The target was a helix-turn-helix transcriptional regulator from Bacteroidaceae, possibly a single domain of the full protein. Its binding site was a largely helical, hydrophobic surface, bordered by loops and a few charged side chains.

Target sequence: MDIGNAIKLLRKRKDISQKELSNLCGISANALCSIESGGTFPSKSTIAKICNALKIPESYLLLFSISEEDIPENKRILYKTLCESIKEDLIQNL

Starting minibinder, 66 residues: NEEEEEMSAEERLELFGEMLKDLYEFIVEYIVKRYGLNEKEREEMAAIVAELMEVIYEIFKKKIKQ

This is the structural model for those sequences.
């Protein structure tokens, strides 16, 4: 599970640089870099600022933070059915 | 340096639980709207989604406690 990678993926999908996103969020570029790399877990306030800047619901971050590799093998079909299909639909509409 | 406050393990787990609750509601509503589920189908789908959310919560809880 990797919330930092989800931020990076969604930021790049929206074609926004780290510098631009950090400016919109009122945090340093170094702080954002640390969050995206997994060095720092973002606070509730920072998550809200990131989502507002990216114009996405906070649910998108968590959804894209979870991948099949995070899920026990006996639950992966359930994950694919419920989460991966939604992720594919959302990516098309970003 | 800037300026992201460090969170305790308990605070991270609490935040993650709140985000999972929001994700649970989002997934259920998405599926209901996308496929036109009636109230009975919604209840059945919600139970299935809750099962997956519990699995995800326990995985994250274990990683934080390690």
């Amino acid at each position: 599970m990797d919330i930092g990678n989800a931020i990076k993926l969604l930021r790049k999908r929206k074609d926004i640089s780290q510098k631009e996103l950090s400016n919109l969020c009122g945090i340093s570029a170094n702080a954002l870099c640390s969050i995206e790399s997994g060095g720092t877990f973002p606070s509730k306030s920072t998550i809200a600022k990131i989502c507002n800047a990216l114009k996405i619901p906070e649910s998108y971050l968590l959804l894209f933070s979870i991948s099949e590799e995070d899920i026990p093998e006996n639950k992966r079909i359930l994950y694919k059915t419920l989460c991966e299909s939604i992720k594919e639909d959302l990516i098309q509409n970003l | 340096n800037e300026e992201e406050e460090e969170m305790s393990a308990e605070e991270r787990l609490e935040l993650f639980g709140e985000m999972l609750k929001d994700l649970y509601e989002f997934i259920v509503e998405y599926i209901v709207k996308r496929y036109g589920l009636n109230e009975k189908e919604r209840e059945e789908m919600a139970a299935i989604v809750a099962e997956l959310m519990e699995v995800i919560y326990e995985i994250f809880k274990k990683k934080i406690k390690q």

All structures and binding effects described here were predicted by computation, and none was measured.

At the start, binder helix 1 ran from target F41 and K44, across L62 and L63, to I86 and D89. Helix 2 covered target I66, I71, P72 and the stretch from K75 to L82, while the binder's N-terminal loop reached target S43 and T46. A script chose the edits, and each round was built on and compared with the best design so far, called the working design.

In round 1, M19L in helix 1 left the modelled interface essentially unchanged. Methionine had lain against target I47 and L62, whereas leucine reached only L62, and binder E4 lost touch with target P42. A shorter hydrophobic side chain seemed tolerable here, but it offered no advantage and was not kept.

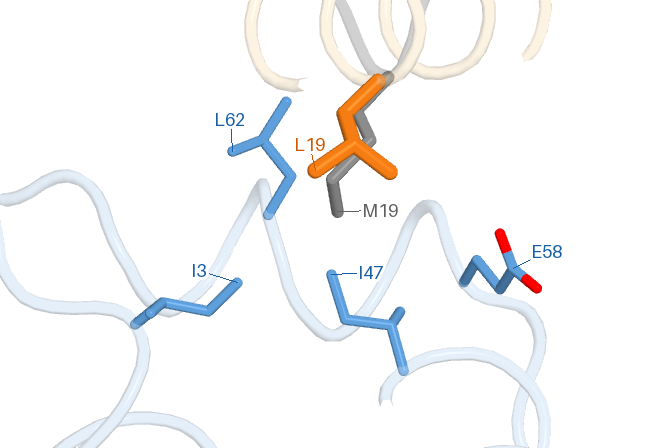
M19L beside target I3, I47, E58 and L62, with the old side chain in gray, the new one in orange and target residues in blue. The close-ups each come from a single predicted structure, whose polar contacts are dashed; the text follows the consensus of the predictions, so the two can differ.

Round 2 tried E4D in the N-terminal loop, with neither a predicted gain nor a loss. Glutamate had rested on target I35, T40 and P42 and hydrogen-bonded to S43 and T46. Aspartate, one carbon shorter, held no lasting contact, while binder I59 picked up target M1. The contacts did not explain why losing so much cost so little. E4 stayed.

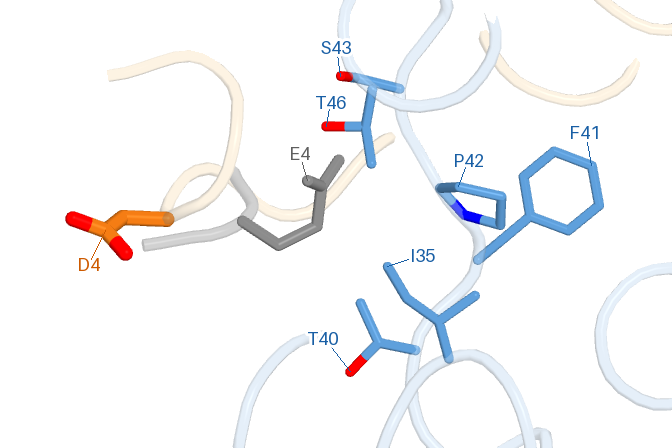
E4D with target I35, T40, P42, S43 and T46.

E2S, in the same loop, made no appreciable difference to predicted binding in round 3. Glutamate had only grazed target S28 and N30. Serine leaned on target I27 and formed a backbone-to-backbone hydrogen bond with target S28, a kind of bond that does not require a particular side chain. The edit was set aside.

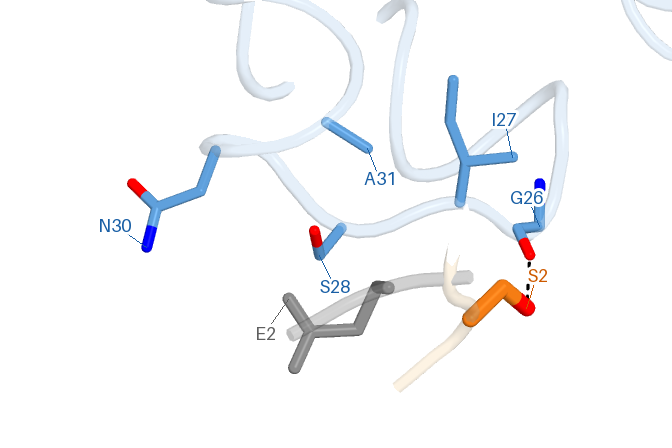
E2S near target I27, S28 and N30.

Round 4 placed R12Q in helix 1, and the modelled interface improved. Both arginine and glutamine lay against target F41, and the only added contact was between binder I59 and target M1. That contact had also appeared in round 2 without benefit, so the cause was unclear. Possibly a shorter, neutral side chain better suited a patch near the positive target K44. R12Q entered the working design.

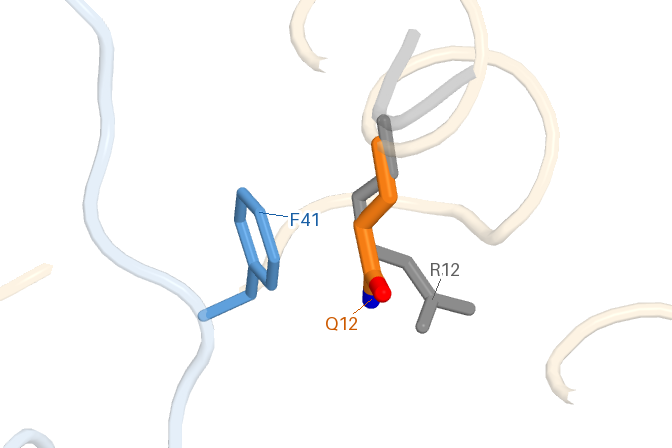
R12Q next to target F41.

Round 5 combined E4V/L23F, in the loop and helix 1, for a predicted loss. Valine touched target A31, I35 and T40 but could not replace glutamate's hydrogen bonds to S43 and T46. Phenylalanine kept leucine's contacts with target L62 and L63 and added S59, while nearby binder F26 came away from target L90. Either the missing polar bonds or the added bulk could have been responsible, and both edits were dropped.

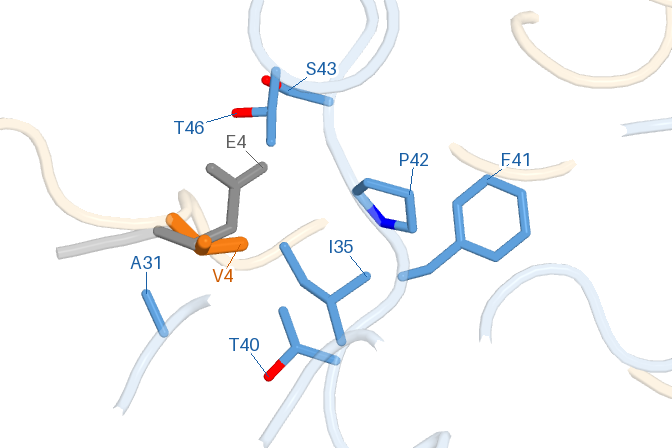
E4V with target A31, I35, T40, S43 and T46.

With E6P in round 6, the modelled interface held level. Neither glutamate nor proline made sustained contact with the target from this loop position. The loop apparently accepted proline's restricted backbone without profiting from it, and the working design kept E6.

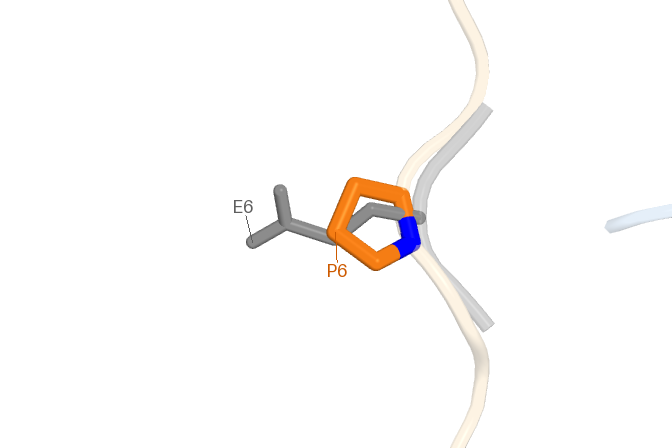
E6P, with no target residue close enough to be drawn.

Round 7 paired M19L/Y30K in helix 1 and produced a large predicted loss. Methionine had contacted target I3, I47 and L62, and tyrosine had covered target I86 while hydrogen-bonding to D89. After the edits, the binder could no longer be placed reliably on the target. Since M19L had been tolerated in the starting design, suspicion fell on removal of the aromatic ring, though Y30K was never tried alone. The pair was discarded.

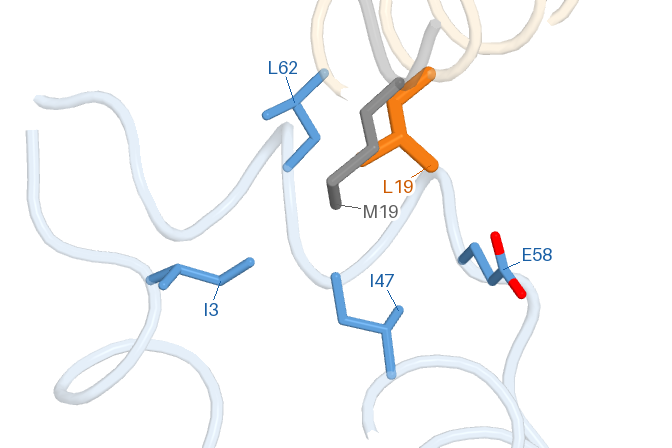
M19L with target I3, I47, E58 and L62.

In round 8, E18D in helix 1 was neutral for predicted binding. Glutamate had formed a salt bridge with target K44, and the shorter aspartate found no regular partner. This suggested that the bridge contributed little, as is common when water competes for both charges. E18 remained.

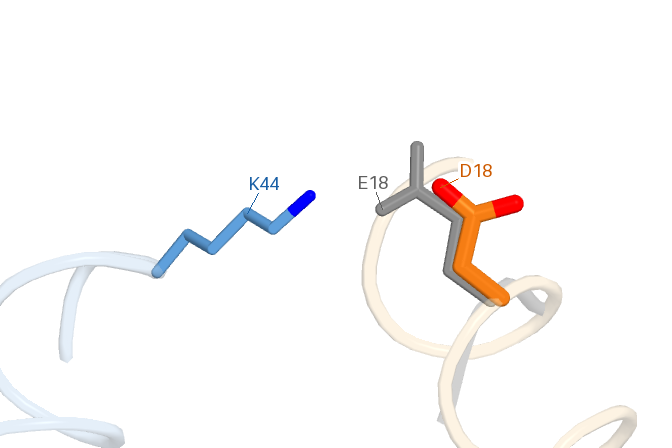
E18D and target K44.

Round 9 introduced I27W into helix 1, and the modelled interface deteriorated sharply. Isoleucine had touched target I86, whereas tryptophan spread over L63, L82, C83 and I86. On binder helix 2, M45 gained target L82 and L52 lost target Y79. Despite its wider reach, the bulky ring may have disturbed how the two helices sat together on the target. It was not retained.

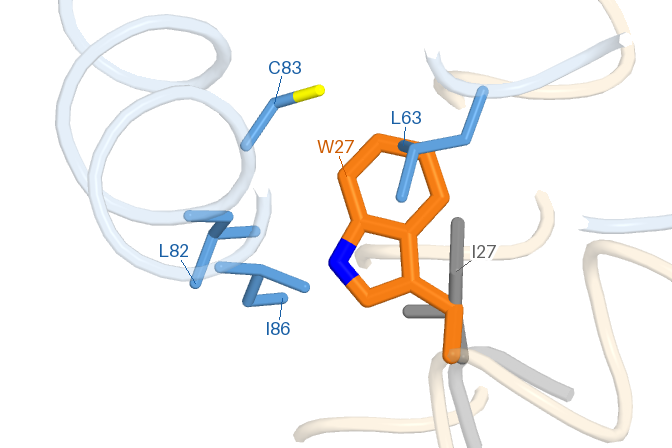
Binder I27W among target L63, L82, C83 and I86.

R34A/L52I, one edit in each helix, gave a predicted loss in round 10. Alanine removed the salt bridge to target D89. Leucine had spanned target L78, Y79 and L82, but isoleucine, which branches closer to the backbone, reached only L78. Each edit gave up an interaction, so their effects could not be separated, and neither was carried forward.

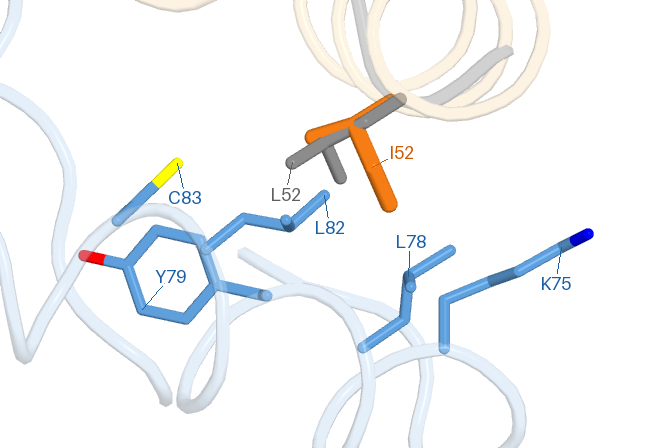
L52I beside target L78, Y79 and L82.

Round 11 made L23I in helix 1, and the predicted loss was large. Both isomers contacted target L62 and L63, although binder M19 lost target I47 and binder M45 gained target L82. Such modest shifts did not account for the size of the effect. Branching at the beta carbon may have fitted poorly where the helix pressed against the target. L23 was kept.

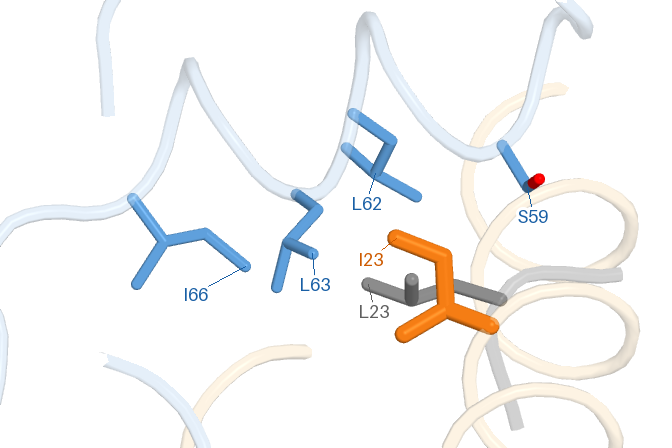
L23I with target S59, L62, L63 and I66.

After M19Q in round 12, the modelled interface deteriorated severely. From helix 1, methionine had nestled among target I3, I47 and L62, all of which glutamine merely brushed. The two side chains are similar in length, and leucine had been tolerated in round 1, so the likely problem was a polar amide in a hydrophobic pocket. Methionine stayed.

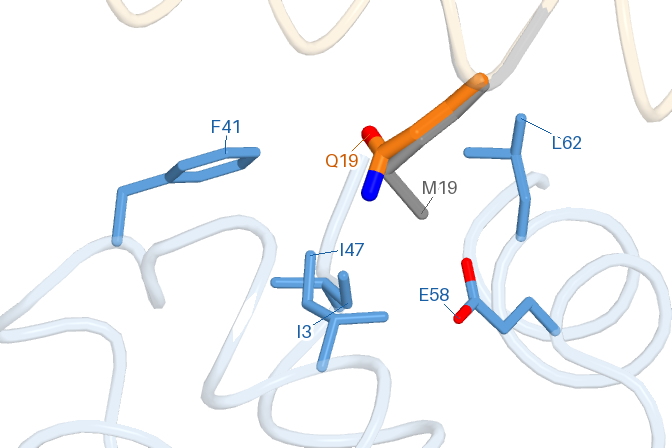
M19Q among target I3, F41, I47, E58 and L62.

Round 13 tested L52Y in helix 2 and brought a predicted loss. Tyrosine kept target L78 and Y79, reached I71 and K75, and hydrogen-bonded to the K75 backbone. However, it gave up target L82, and binder I59 lost target P72. The new hydrogen bond apparently did not make up for leucine's fit, and the edit was dropped.

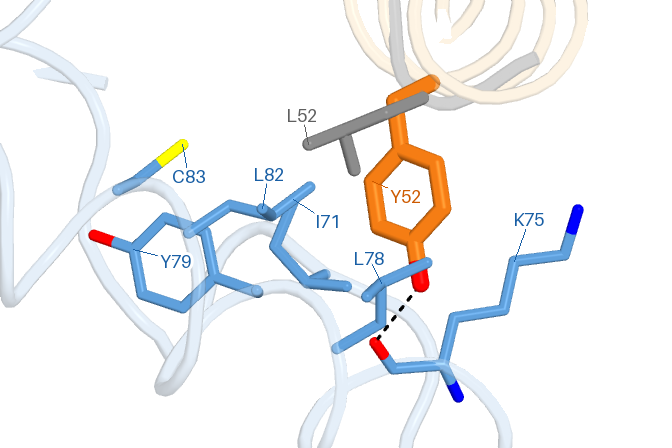
L52Y with target I71, K75, L78, Y79 and L82.

Round 14 returned to the loop edit E2S, now alongside Q12, and predicted binding hardly moved. In this working design, the backbone of binder E2 already hydrogen-bonded to those of target G26 and S28. Serine retained only the S28 bond. As in round 3, side-chain identity seemed to matter little, and E2 was left in place.

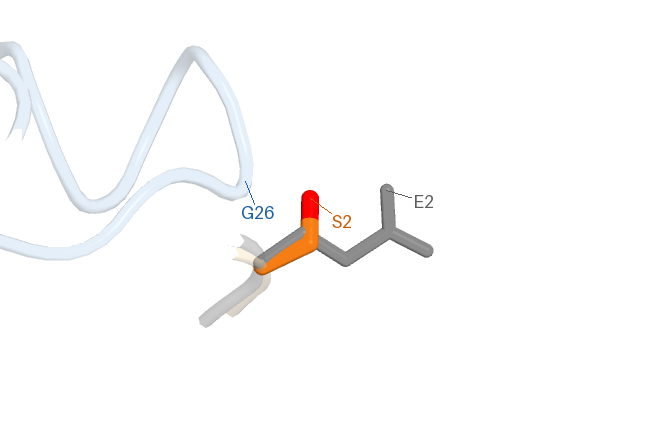
E2S near target G26.

In round 15, L15Y in helix 1 caused the modelled interface to deteriorate. Leucine had sat against target F41, S43 and K44. Tyrosine kept K44 but exchanged the others for target I47 and a hydrogen bond to E58. Among other shifts, binder M19 lost target I47, suggesting that the ring competed with its neighbor for space. The working design kept L15.

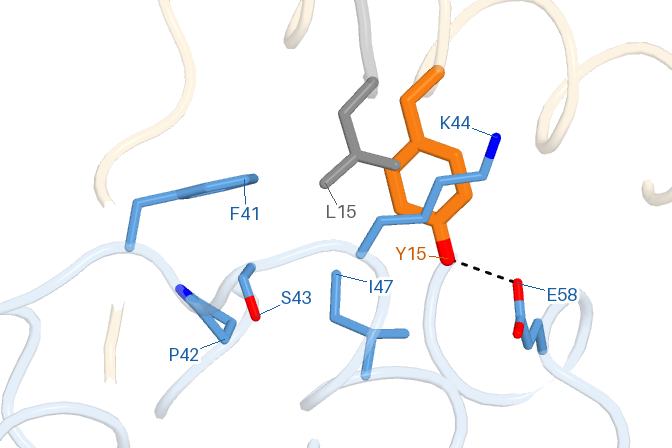
L15Y with target F41, S43, K44, I47 and E58.

Round 16 put I59Y into helix 2, resulting in a predicted loss. Isoleucine had contacted target M1 and P72, whereas tyrosine lay on target D70 and hydrogen-bonded to the backbone of E69. Binder I56 also lost target M1, and binder E4 lost target I35 and T40. Trading nonpolar contact for a polar bond appeared unfavorable here, and I59 stayed.

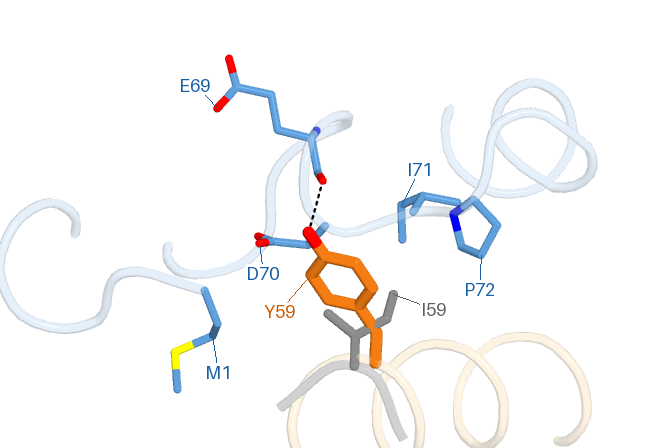
I59Y near target M1, E69, D70 and P72.

Round 17 joined E4D/V49A, in the loop and helix 2, for a predicted gain. This time aspartate preserved the hydrogen bonds to target S43 and T46. Alanine only skimmed target L82, where valine had rested, but binder I27, I31 and E51 gained contacts with target L82, I86 and L78, respectively. The smaller residue may have let both helices settle closer. E4D alone had been neutral in the starting design, which hinted at V49A, but that edit was never isolated. Both entered the working design.

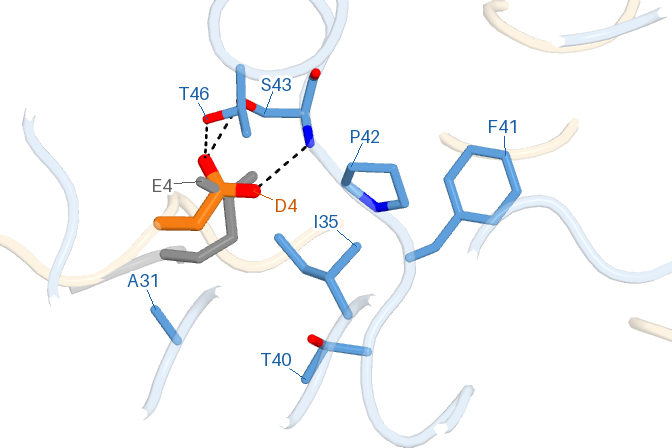
E4D with target A31, I35, T40, S43 and T46.

K63Q, near the end of helix 2, left the modelled interface about as it was in round 18. Like lysine, glutamine hydrogen-bonded to the backbone of target M1, and it also lay against that residue. Both side chains can donate a hydrogen bond, so the charge seemed dispensable. The edit was not adopted.

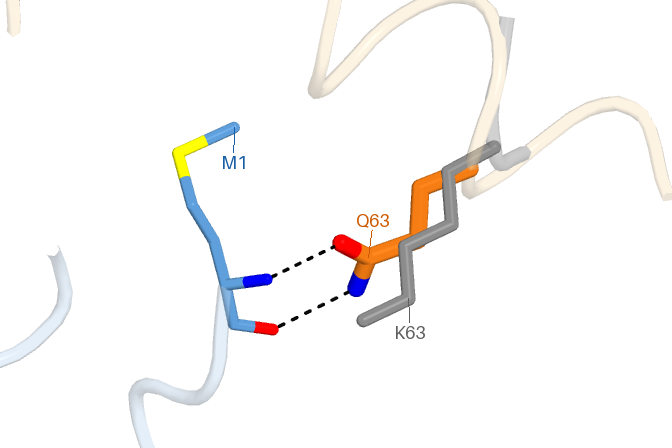
K63Q beside target M1.

Round 19 applied I31L/K63Q, in helices 1 and 2, with no clear change in predicted binding. Leucine covered target L82 and I86 just as isoleucine had, glutamine maintained the bond to target M1, and binder I48 gained target L82. Position 31 appeared less sensitive to branching than position 23. Neither edit was kept.

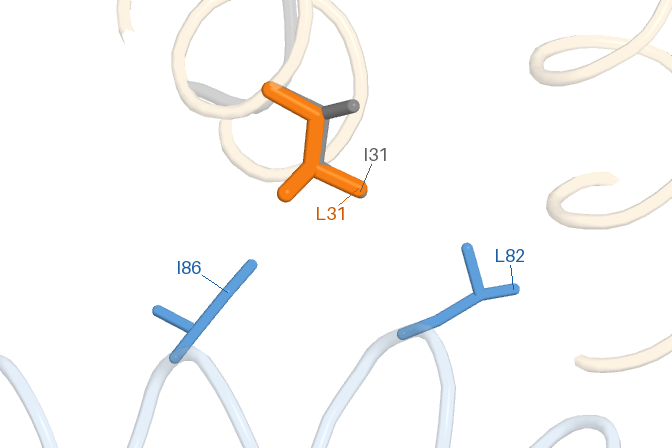
I31L against target L82 and I86.

The best design overall was the one from round 17, which carried E4D/R12Q/V49A and showed a predicted gain over the start.

Its sequence: NEEDEEMSAEEQLELFGEMLKDLYEFIVEYIVKRYGLNEKEREEMAAIAAELMEVIYEIFKKKIKQ

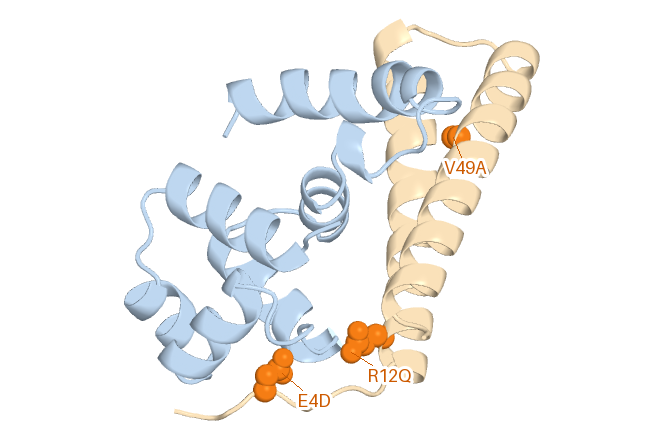
The whole final complex, with the target in pale blue, the binder in pale orange and the side chains changed by E4D/R12Q/V49A as orange spheres.

Taken together, the predictions favored a hydrophobic binder face with closely matched side-chain shapes. On helix 1, that meant methionine or leucine at 19 facing target L62, leucine at 23 over target L62 and L63, and isoleucine rather than tryptophan at 27 against target I86. Binder L15, L52 and I59 each fared better than tyrosine, even though tyrosine added a hydrogen bond every time. Keeping binder Y30 and R34 opposite target D89 also looked prudent, although that evidence came only from paired edits.

Around this core, the predictions favored glutamine at binder position 12 beside target F41, and a small alanine at 49 together with an aspartate at 4 that hydrogen-bonded to target S43 and T46. Binder positions 2, 6, 18, 31 and 63 tolerated the substitutions tried. The changes to avoid were a polar side chain at 19, beta branching at 23, and large aromatic rings in place of the aliphatic residues at 15, 27, 52 and 59.